Scientist: How can a small protein cover the exposed nonpolar side chains of a largely helical site while accommodating the many acidic groups around them? The target is a bacterial DUF3806 domain-containing protein, possibly a single domain of it: MNQWEALASDFADRVAEMTGQHLDFTLASLAILDDLLDEWLHLSQVYGSERPDDLSRLVLPLVSYVGETLRHAYGGTWIERPSGPVLCIAQTIELDLRPLVQATLAQQHPPAFARLAAALDRELEDRLGE

The starting minibinder is: PLSPEEEEEEEEEAARLFLIFVMQRLGLFTDAELEEFALTEEEEEIARSYGHRLFAARRARRR

Structure prediction before any mutation:
Amino acid sequence: MNQWEALASDFADRVAEMTGQHLDFTLASLAILDDLLDEWLHLSQVYGSERPDDLSRLVLPLVSYVGETLRHAYGGTWIERPSGPVLCIAQTIELDLRPLVQATLAQQHPPAFARLAAALDRELEDRLGE
Amino acid sequence: PLSPEEEEEEEEEAARLFLIFVMQRLGLFTDAELEEFALTEEEEEIARSYGHRLFAARRARRR
């Protein structure tokens, strides 16, 4: 088991413990993840005295889960770049998921990992249809 | 039976315990915070129950 699969499985297990929601590495689970994050971030705003100052420790678990889900769906490999790890999907699309996860945790936009998958579906369809 | 105000206060406390529980289980606390915000077994069960109820309701609405 590589480090990405291990981090993703651990994250999914903890989510199941805390919420009863099962993240099963399917594309459909990305909508579940979006809902979980949206609700948790909302609660953190309402009851902010318990909100952590620094969510950076969540970045790699989330990158790992989203990335592994995409790798299961489309095929791909993790590539180490000088800037950090990126995911190459179907040998055609390189994704650096870290900025997207960081922006989501910073609440710069709502969680949208299901929309990311839909966008990837369209991009892959376009490239293969050439 | 609890008044509406008392029910709201209990739900607010459960939500706070849930936030602490999530922080703990996802490893987001420093060592000092782990000691400061340590939960009893009863408090962990309240937090877990809250999380399961919260997301069960959202799942039901999706259908």

Colleague: Covering greasy surface is generally favorable, but polar groups that lose water need new partners. All structures and outcomes here are model predictions, plausible but untested by experiment. Mutated residues are the binder's, and the residues they touch are the target's. Each candidate is built on and compared with the parent, the best design so far.

Scientist: What does tryptophan in place of Phe18 do? That first-helix residue rests against Leu43.

Colleague: It is predicted to boost binding, and becomes the parent. The indole keeps Leu43, reaches Trp40 and hydrogen-bonds to the Met18 backbone. Extra surface and a donor NH probably both contribute.

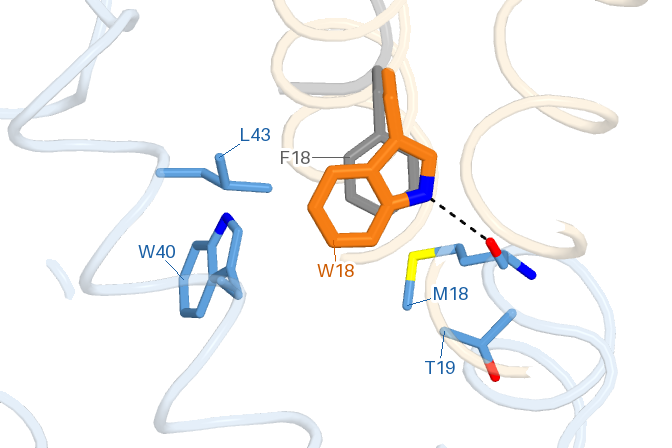
Tryptophan in place of Phe18 near Met18, Trp40 and Leu43, with the old side chain gray, the new orange and target residues blue. The close-ups each come from a single predicted structure, whose polar contacts are dashed; some don't hold up in repeat predictions, and the text doesn't count them.

Scientist: And threonine in place of Leu28, a loop residue touching Trp40, Arg57 and Leu58?

Colleague: That ranks lower. Threonine touches Trp40, Pro52, Leu55 and Leu58, but the binder's Gly27 loses its backbone hydrogen bond to Arg57. A hydroxyl may be unwelcome among such nonpolar neighbors.

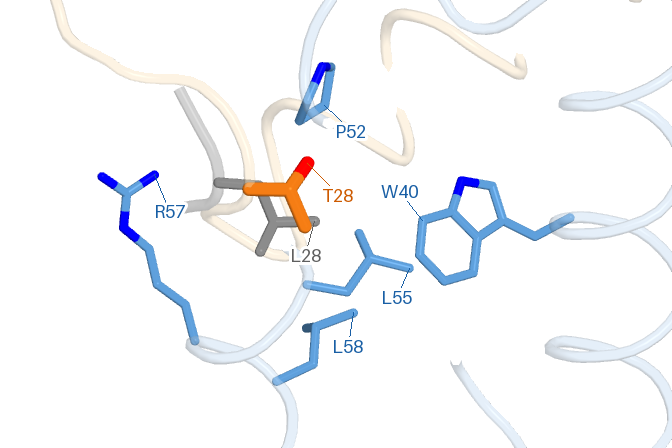
Threonine in place of Leu28, with Trp40, Pro52, Leu55, Arg57 and Leu58.

Scientist: Met23, in the first helix, only grazes Trp40. What about asparagine in its place?

Colleague: Predicted binding is improved, so this is the new parent. Asn23 hydrogen-bonds to Trp40 and the Glu50 backbone, and lies against Pro52. Its short amide seems to satisfy polar groups that methionine cannot.

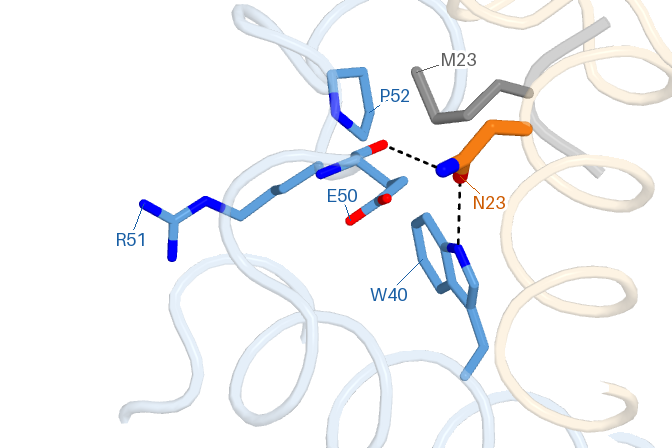
Asparagine in place of Met23, beside Trp40, Glu50 and Pro52.

Scientist: Leucine in place of Arg59, which brushes Gln21 from the third helix?

Colleague: Predicted binding is about the same, and the parent stays. Leucine is equally peripheral, so little seems at stake.

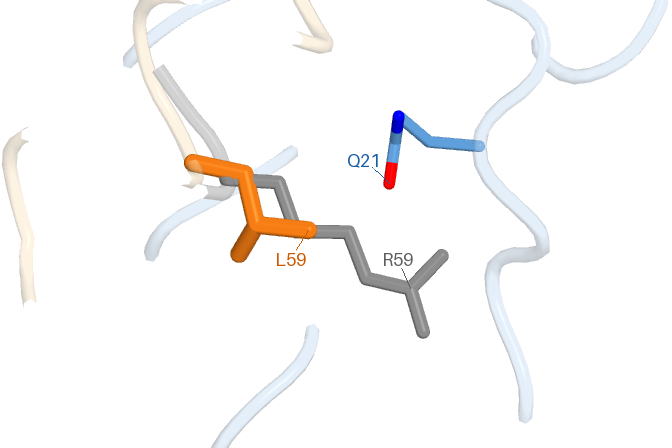
Leucine in place of Arg59, near Gln21.

Scientist: Now take isoleucine in place of Phe21, alanine in place of Leu28, phenylalanine in place of Leu54 and arginine in place of Ala56. The originals touch, respectively, Met18; Trp40, Pro52, Leu55 and Leu58; Glu39; and, faintly, Gln21.

Colleague: Together they rank about level with the parent. Ile21 hardly reaches Met18, Ala28 keeps only Pro52 and Leu58, and the other two contacts persist. The binder's Phe29 and Tyr50 gain hydrogen bonds, possibly offsetting the lost packing.

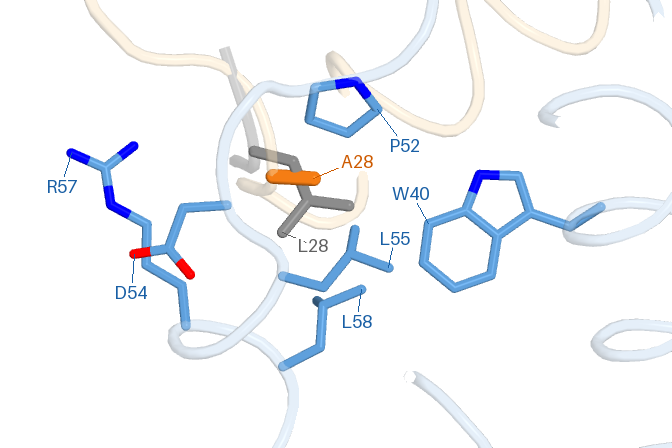
Alanine in place of Leu28, with Trp40, Pro52, Leu55 and Leu58.

Scientist: Phe55, in the third helix, lies across Thr19, Gln21, Asp35 and Leu36. How does histidine in its place fare?

Colleague: It is predicted to diminish binding sharply. Histidine hydrogen-bonds to Gln21 but leaves the other three. One polar bond apparently cannot replace broad nonpolar coverage.

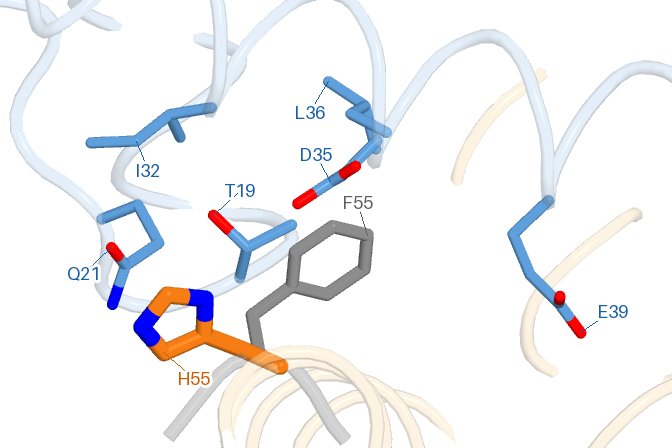
Histidine in place of Phe55, with Thr19, Gln21, Asp35 and Leu36.

Scientist: Serine in place of Arg16? This first-helix arginine leans on Tyr47 and forms a salt bridge with Glu50.

Colleague: That is expected to hurt. Serine hydrogen-bonds to Glu50, but the charge pairing and Tyr47 contact disappear, which likely explains the cost.

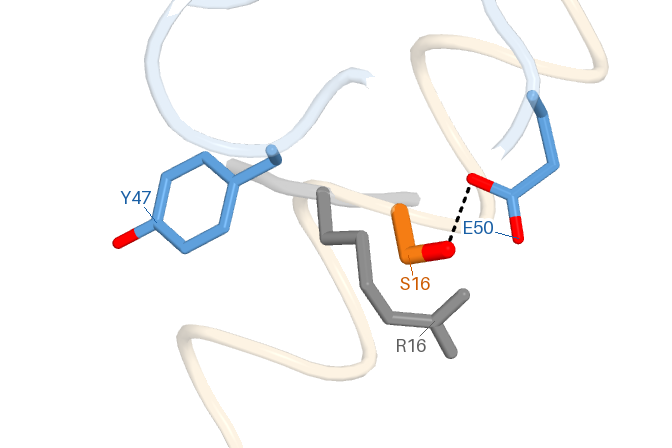
Serine in place of Arg16, near Tyr47 and Glu50.

Scientist: What about proline in place of Leu26, which meets Phe11, Met18 and Leu58 at the end of the first helix?

Colleague: It ranks far lower, and the model cannot place the binder reliably. Proline lacks a backbone NH and leucine's reach, so it may both distort the helix and vacate a hydrophobic pocket.

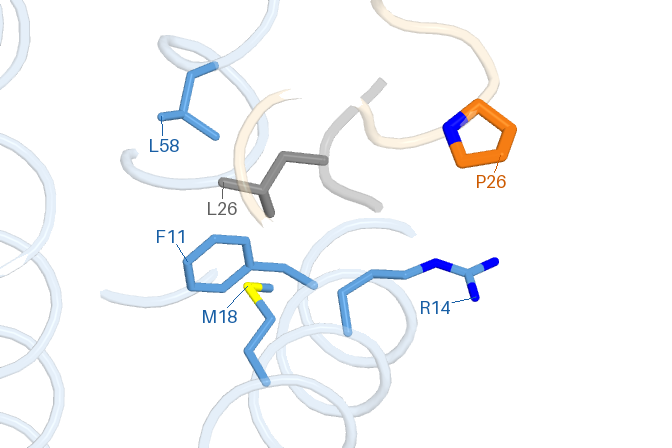
Proline in place of Leu26, overlaid on the parent's pose, with Phe11, Met18 and Leu58.

Scientist: Arginine in place of Ala15, a first-helix neighbor of Leu43?

Colleague: Predicted binding is essentially unchanged. Arginine also touches Leu43, and its charge finds no partner.

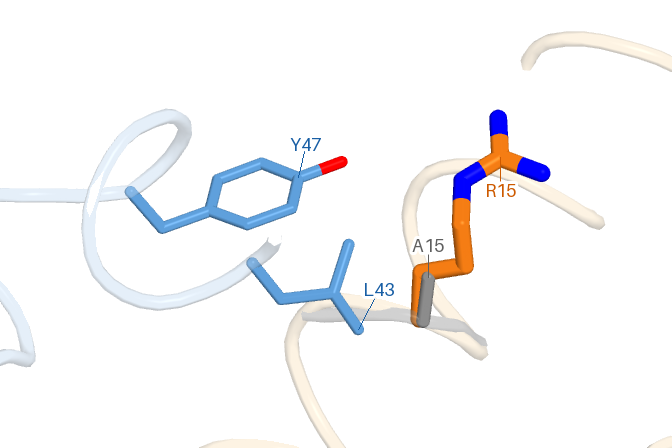
Arginine in place of Ala15, near Leu43 and Tyr47.

Scientist: Consider phenylalanine in place of Trp18, glutamine in place of Glu33, histidine in place of Phe37 and methionine in place of Phe55. Trp18 bonds to Met18 and touches Leu36, Glu39, Trp40 and Leu43. In the second helix, Glu33 sits near like-charged Asp53 and Phe37 touches Glu50. Phe55 covers its Thr19-to-Leu36 patch.

Colleague: The set ranks about even, so the parent stays. Phe18 retains only Leu43, Gln33 hydrogen-bonds to the Arg51 backbone, and His37 and Met55 preserve their predecessors' contacts. Relieving repulsion might offset losing the indole, but the effects cannot be separated.

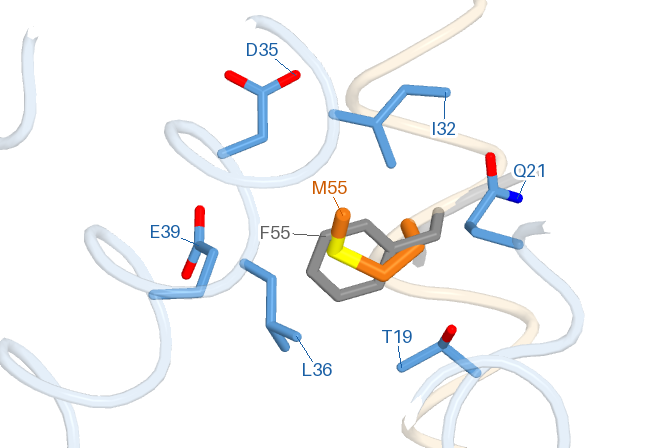
Methionine in place of Phe55, with Thr19, Gln21, Asp35 and Leu36.

Scientist: And phenylalanine in place of Asn23, which bonds to Trp40 and the Glu50 backbone?

Colleague: That is predicted to destabilize the complex greatly. The ring touches Trp40, Arg51 and Pro52 but makes neither hydrogen bond. Methionine lacks those too, so bulk probably adds to the penalty.

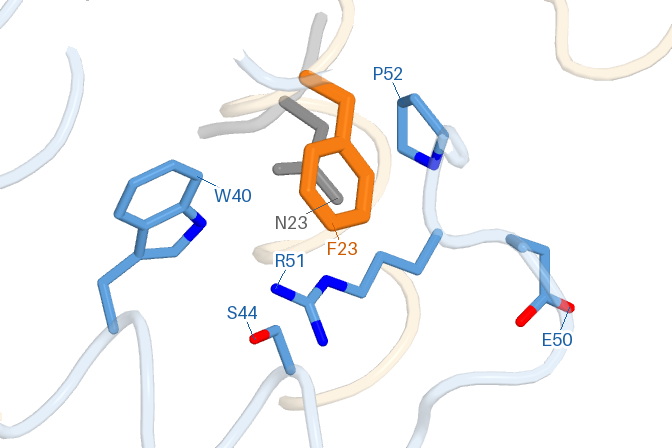
Phenylalanine in place of Asn23, among Trp40, Glu50, Arg51 and Pro52.

Scientist: Suppose we combine methionine in place of Asn23, phenylalanine in place of Leu28, lysine in place of Arg48 and arginine in place of His52. Asn23 and Leu28 flank Trp40 and Pro52. In the third helix, Arg48 skims Glu17, while His52 touches Thr19 and bonds to the Glu17 and Gly20 backbones.

Colleague: Predicted binding is reduced. Phe28 adds Arg57, Lys48 remains marginal, and Met23 and Arg52 lose their predecessors' hydrogen bonds. The earlier comparison makes Met23 a suspect, though this candidate cannot assign blame.

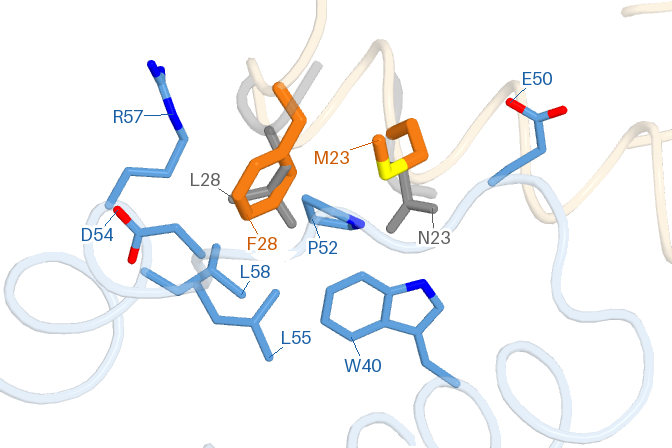
Phenylalanine in place of Leu28 and methionine in place of Asn23, around Trp40, Glu50, Pro52 and Leu58.

Scientist: Leu19, in the first helix, contacts Leu43, Ser44 and Tyr47. What happens with phenylalanine in its place?

Colleague: It is predicted to stabilize the complex, and is carried forward. The ring keeps those partners and adds Trp40, Glu50 and Arg51, apparently filling space that leucine leaves open.

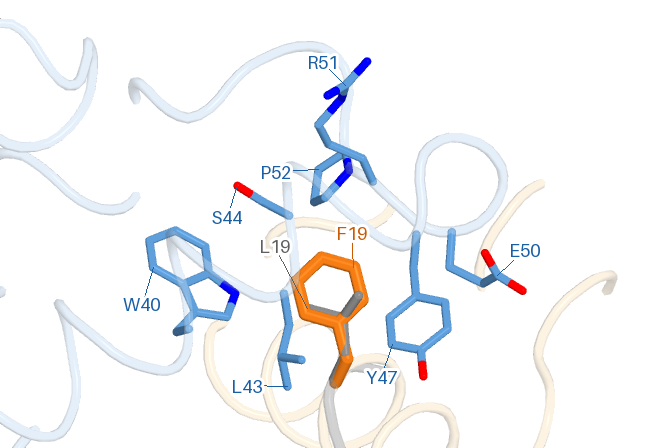
Phenylalanine in place of Leu19, with Trp40, Leu43, Tyr47, Glu50 and Arg51.

Scientist: Tyrosine in place of Phe29, the loop residue resting on Pro52?

Colleague: The ranking hardly moves. Tyrosine keeps Pro52 and hydrogen-bonds to the Glu50 backbone, perhaps merely replacing a bond to water.

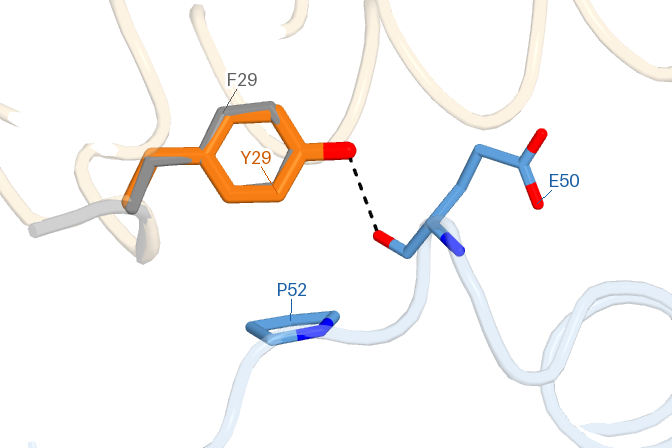
Tyrosine in place of Phe29, beside Glu50 and Pro52.

Scientist: What about arginine in place of His52 alone, given histidine's bonds to Glu17 and Gly20?

Colleague: Predicted binding stays much the same. Arginine only grazes Met18, Thr19 and Gly20. Those bonds seem dispensable, or are compensated by new contacts, including a salt bridge from the binder's Arg58 to Asp35.

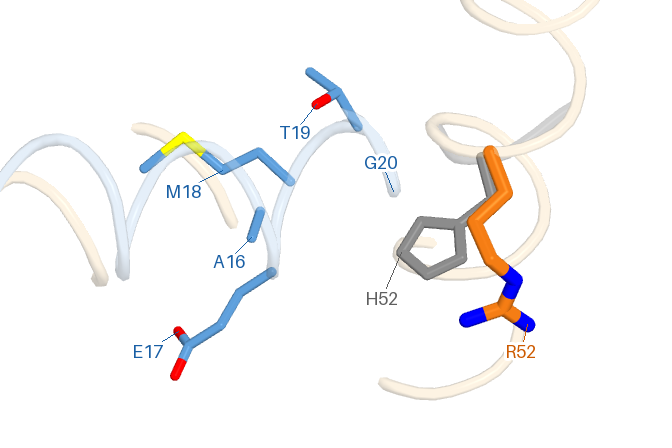
Arginine in place of His52, near Glu17, Met18, Thr19 and Gly20.

Scientist: Tyrosine in place of Phe21, which meets Met18 from the first helix?

Colleague: It ranks alongside the parent. Tyrosine keeps Met18 and adds a hydrogen bond to Glu17, which may be too exposed to count.

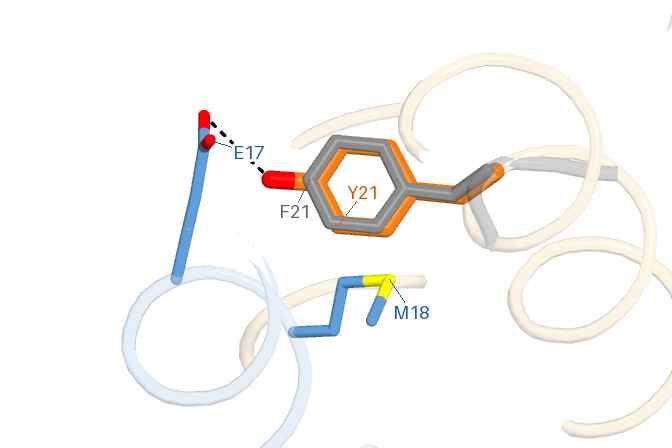
Tyrosine in place of Phe21, with Glu17 and Met18.

Scientist: Lysine in place of Ala56, at the fringe of Gln21?

Colleague: Again, predicted binding is essentially unchanged and the parent stays. Lysine scarcely reaches Gln21 either, and probably faces solvent.

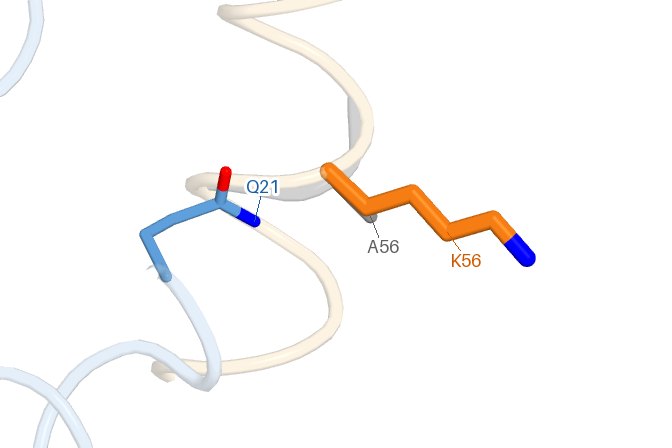
Lysine in place of Ala56, near Gln21.

Scientist: How about phenylalanine in place of Leu26, glutamine in place of Glu43, alanine in place of Leu54 and methionine in place of Phe55? Leu26 touches Phe11, Met18 and Leu58, Glu43 has no lasting partner, Leu54 meets Glu39, and Phe55 spans Thr19, Gln21, Asp35 and Leu36.

Colleague: The combination is expected to help, and becomes the parent. Phe26 adds Trp40, Met55 adds Glu39, Ala54 keeps Glu39, and Gln43 remains unengaged. Fuller packing and less negative charge facing an acidic target are plausible reasons, but no single mutation can be credited.

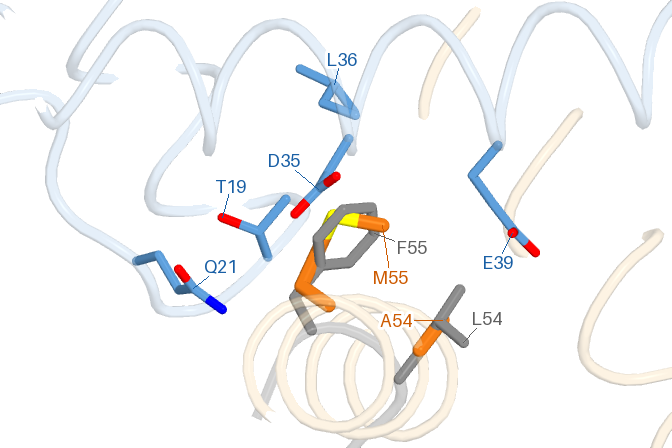
Methionine in place of Phe55 and alanine in place of Leu54, with Thr19, Gln21, Asp35, Leu36 and Glu39.

Scientist: Which design is best overall?

Colleague: That last candidate, which ranks far higher than the start and has a confidently predicted interface: PLSPEEEEEEEEEAARLWFIFVNQRFGLFTDAELEEFALTEEQEEIARSYGHRAMAARRARRR

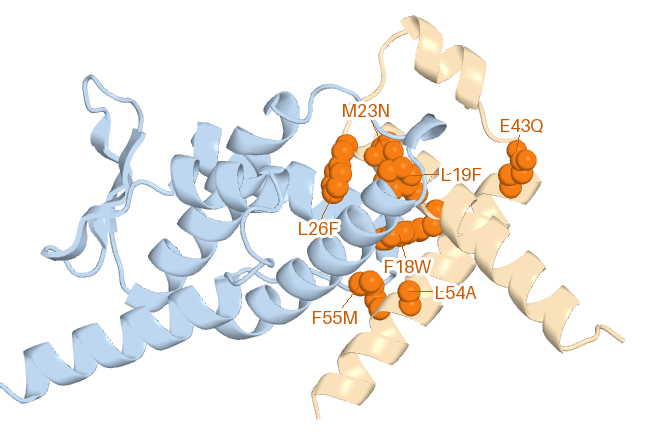
The final complex, with the target pale blue, the binder pale orange and side chains that differ from the start as orange spheres.

Scientist: So what does this target want from a binder?

Colleague: The predictions favor large nonpolar side chains around the target's Trp40, Leu43 and Met18: tryptophan at binder position 18, phenylalanine at 19, and phenylalanine or leucine at 26. Among them belongs a compact hydrogen-bonding residue, asparagine at 23. Leucine suits 28, and methionine or phenylalanine at 55 covers the target's Thr19 and Leu36.

Positive charge appears useful where it has a partner. The binder's Arg16 pairs with Glu50, and its Arg25, Arg58 and Arg62 also meet acids, though those three are never varied. Positions 15, 21, 29, 52, 56 and 59 tolerate the changes tried, and added hydrogen bonds at 21 and 29 bring no clear predicted gain.

The predictions argue against proline at 26, a bulky ring at 23, polar replacements at 28 or 55, and shortening the arginine at 16.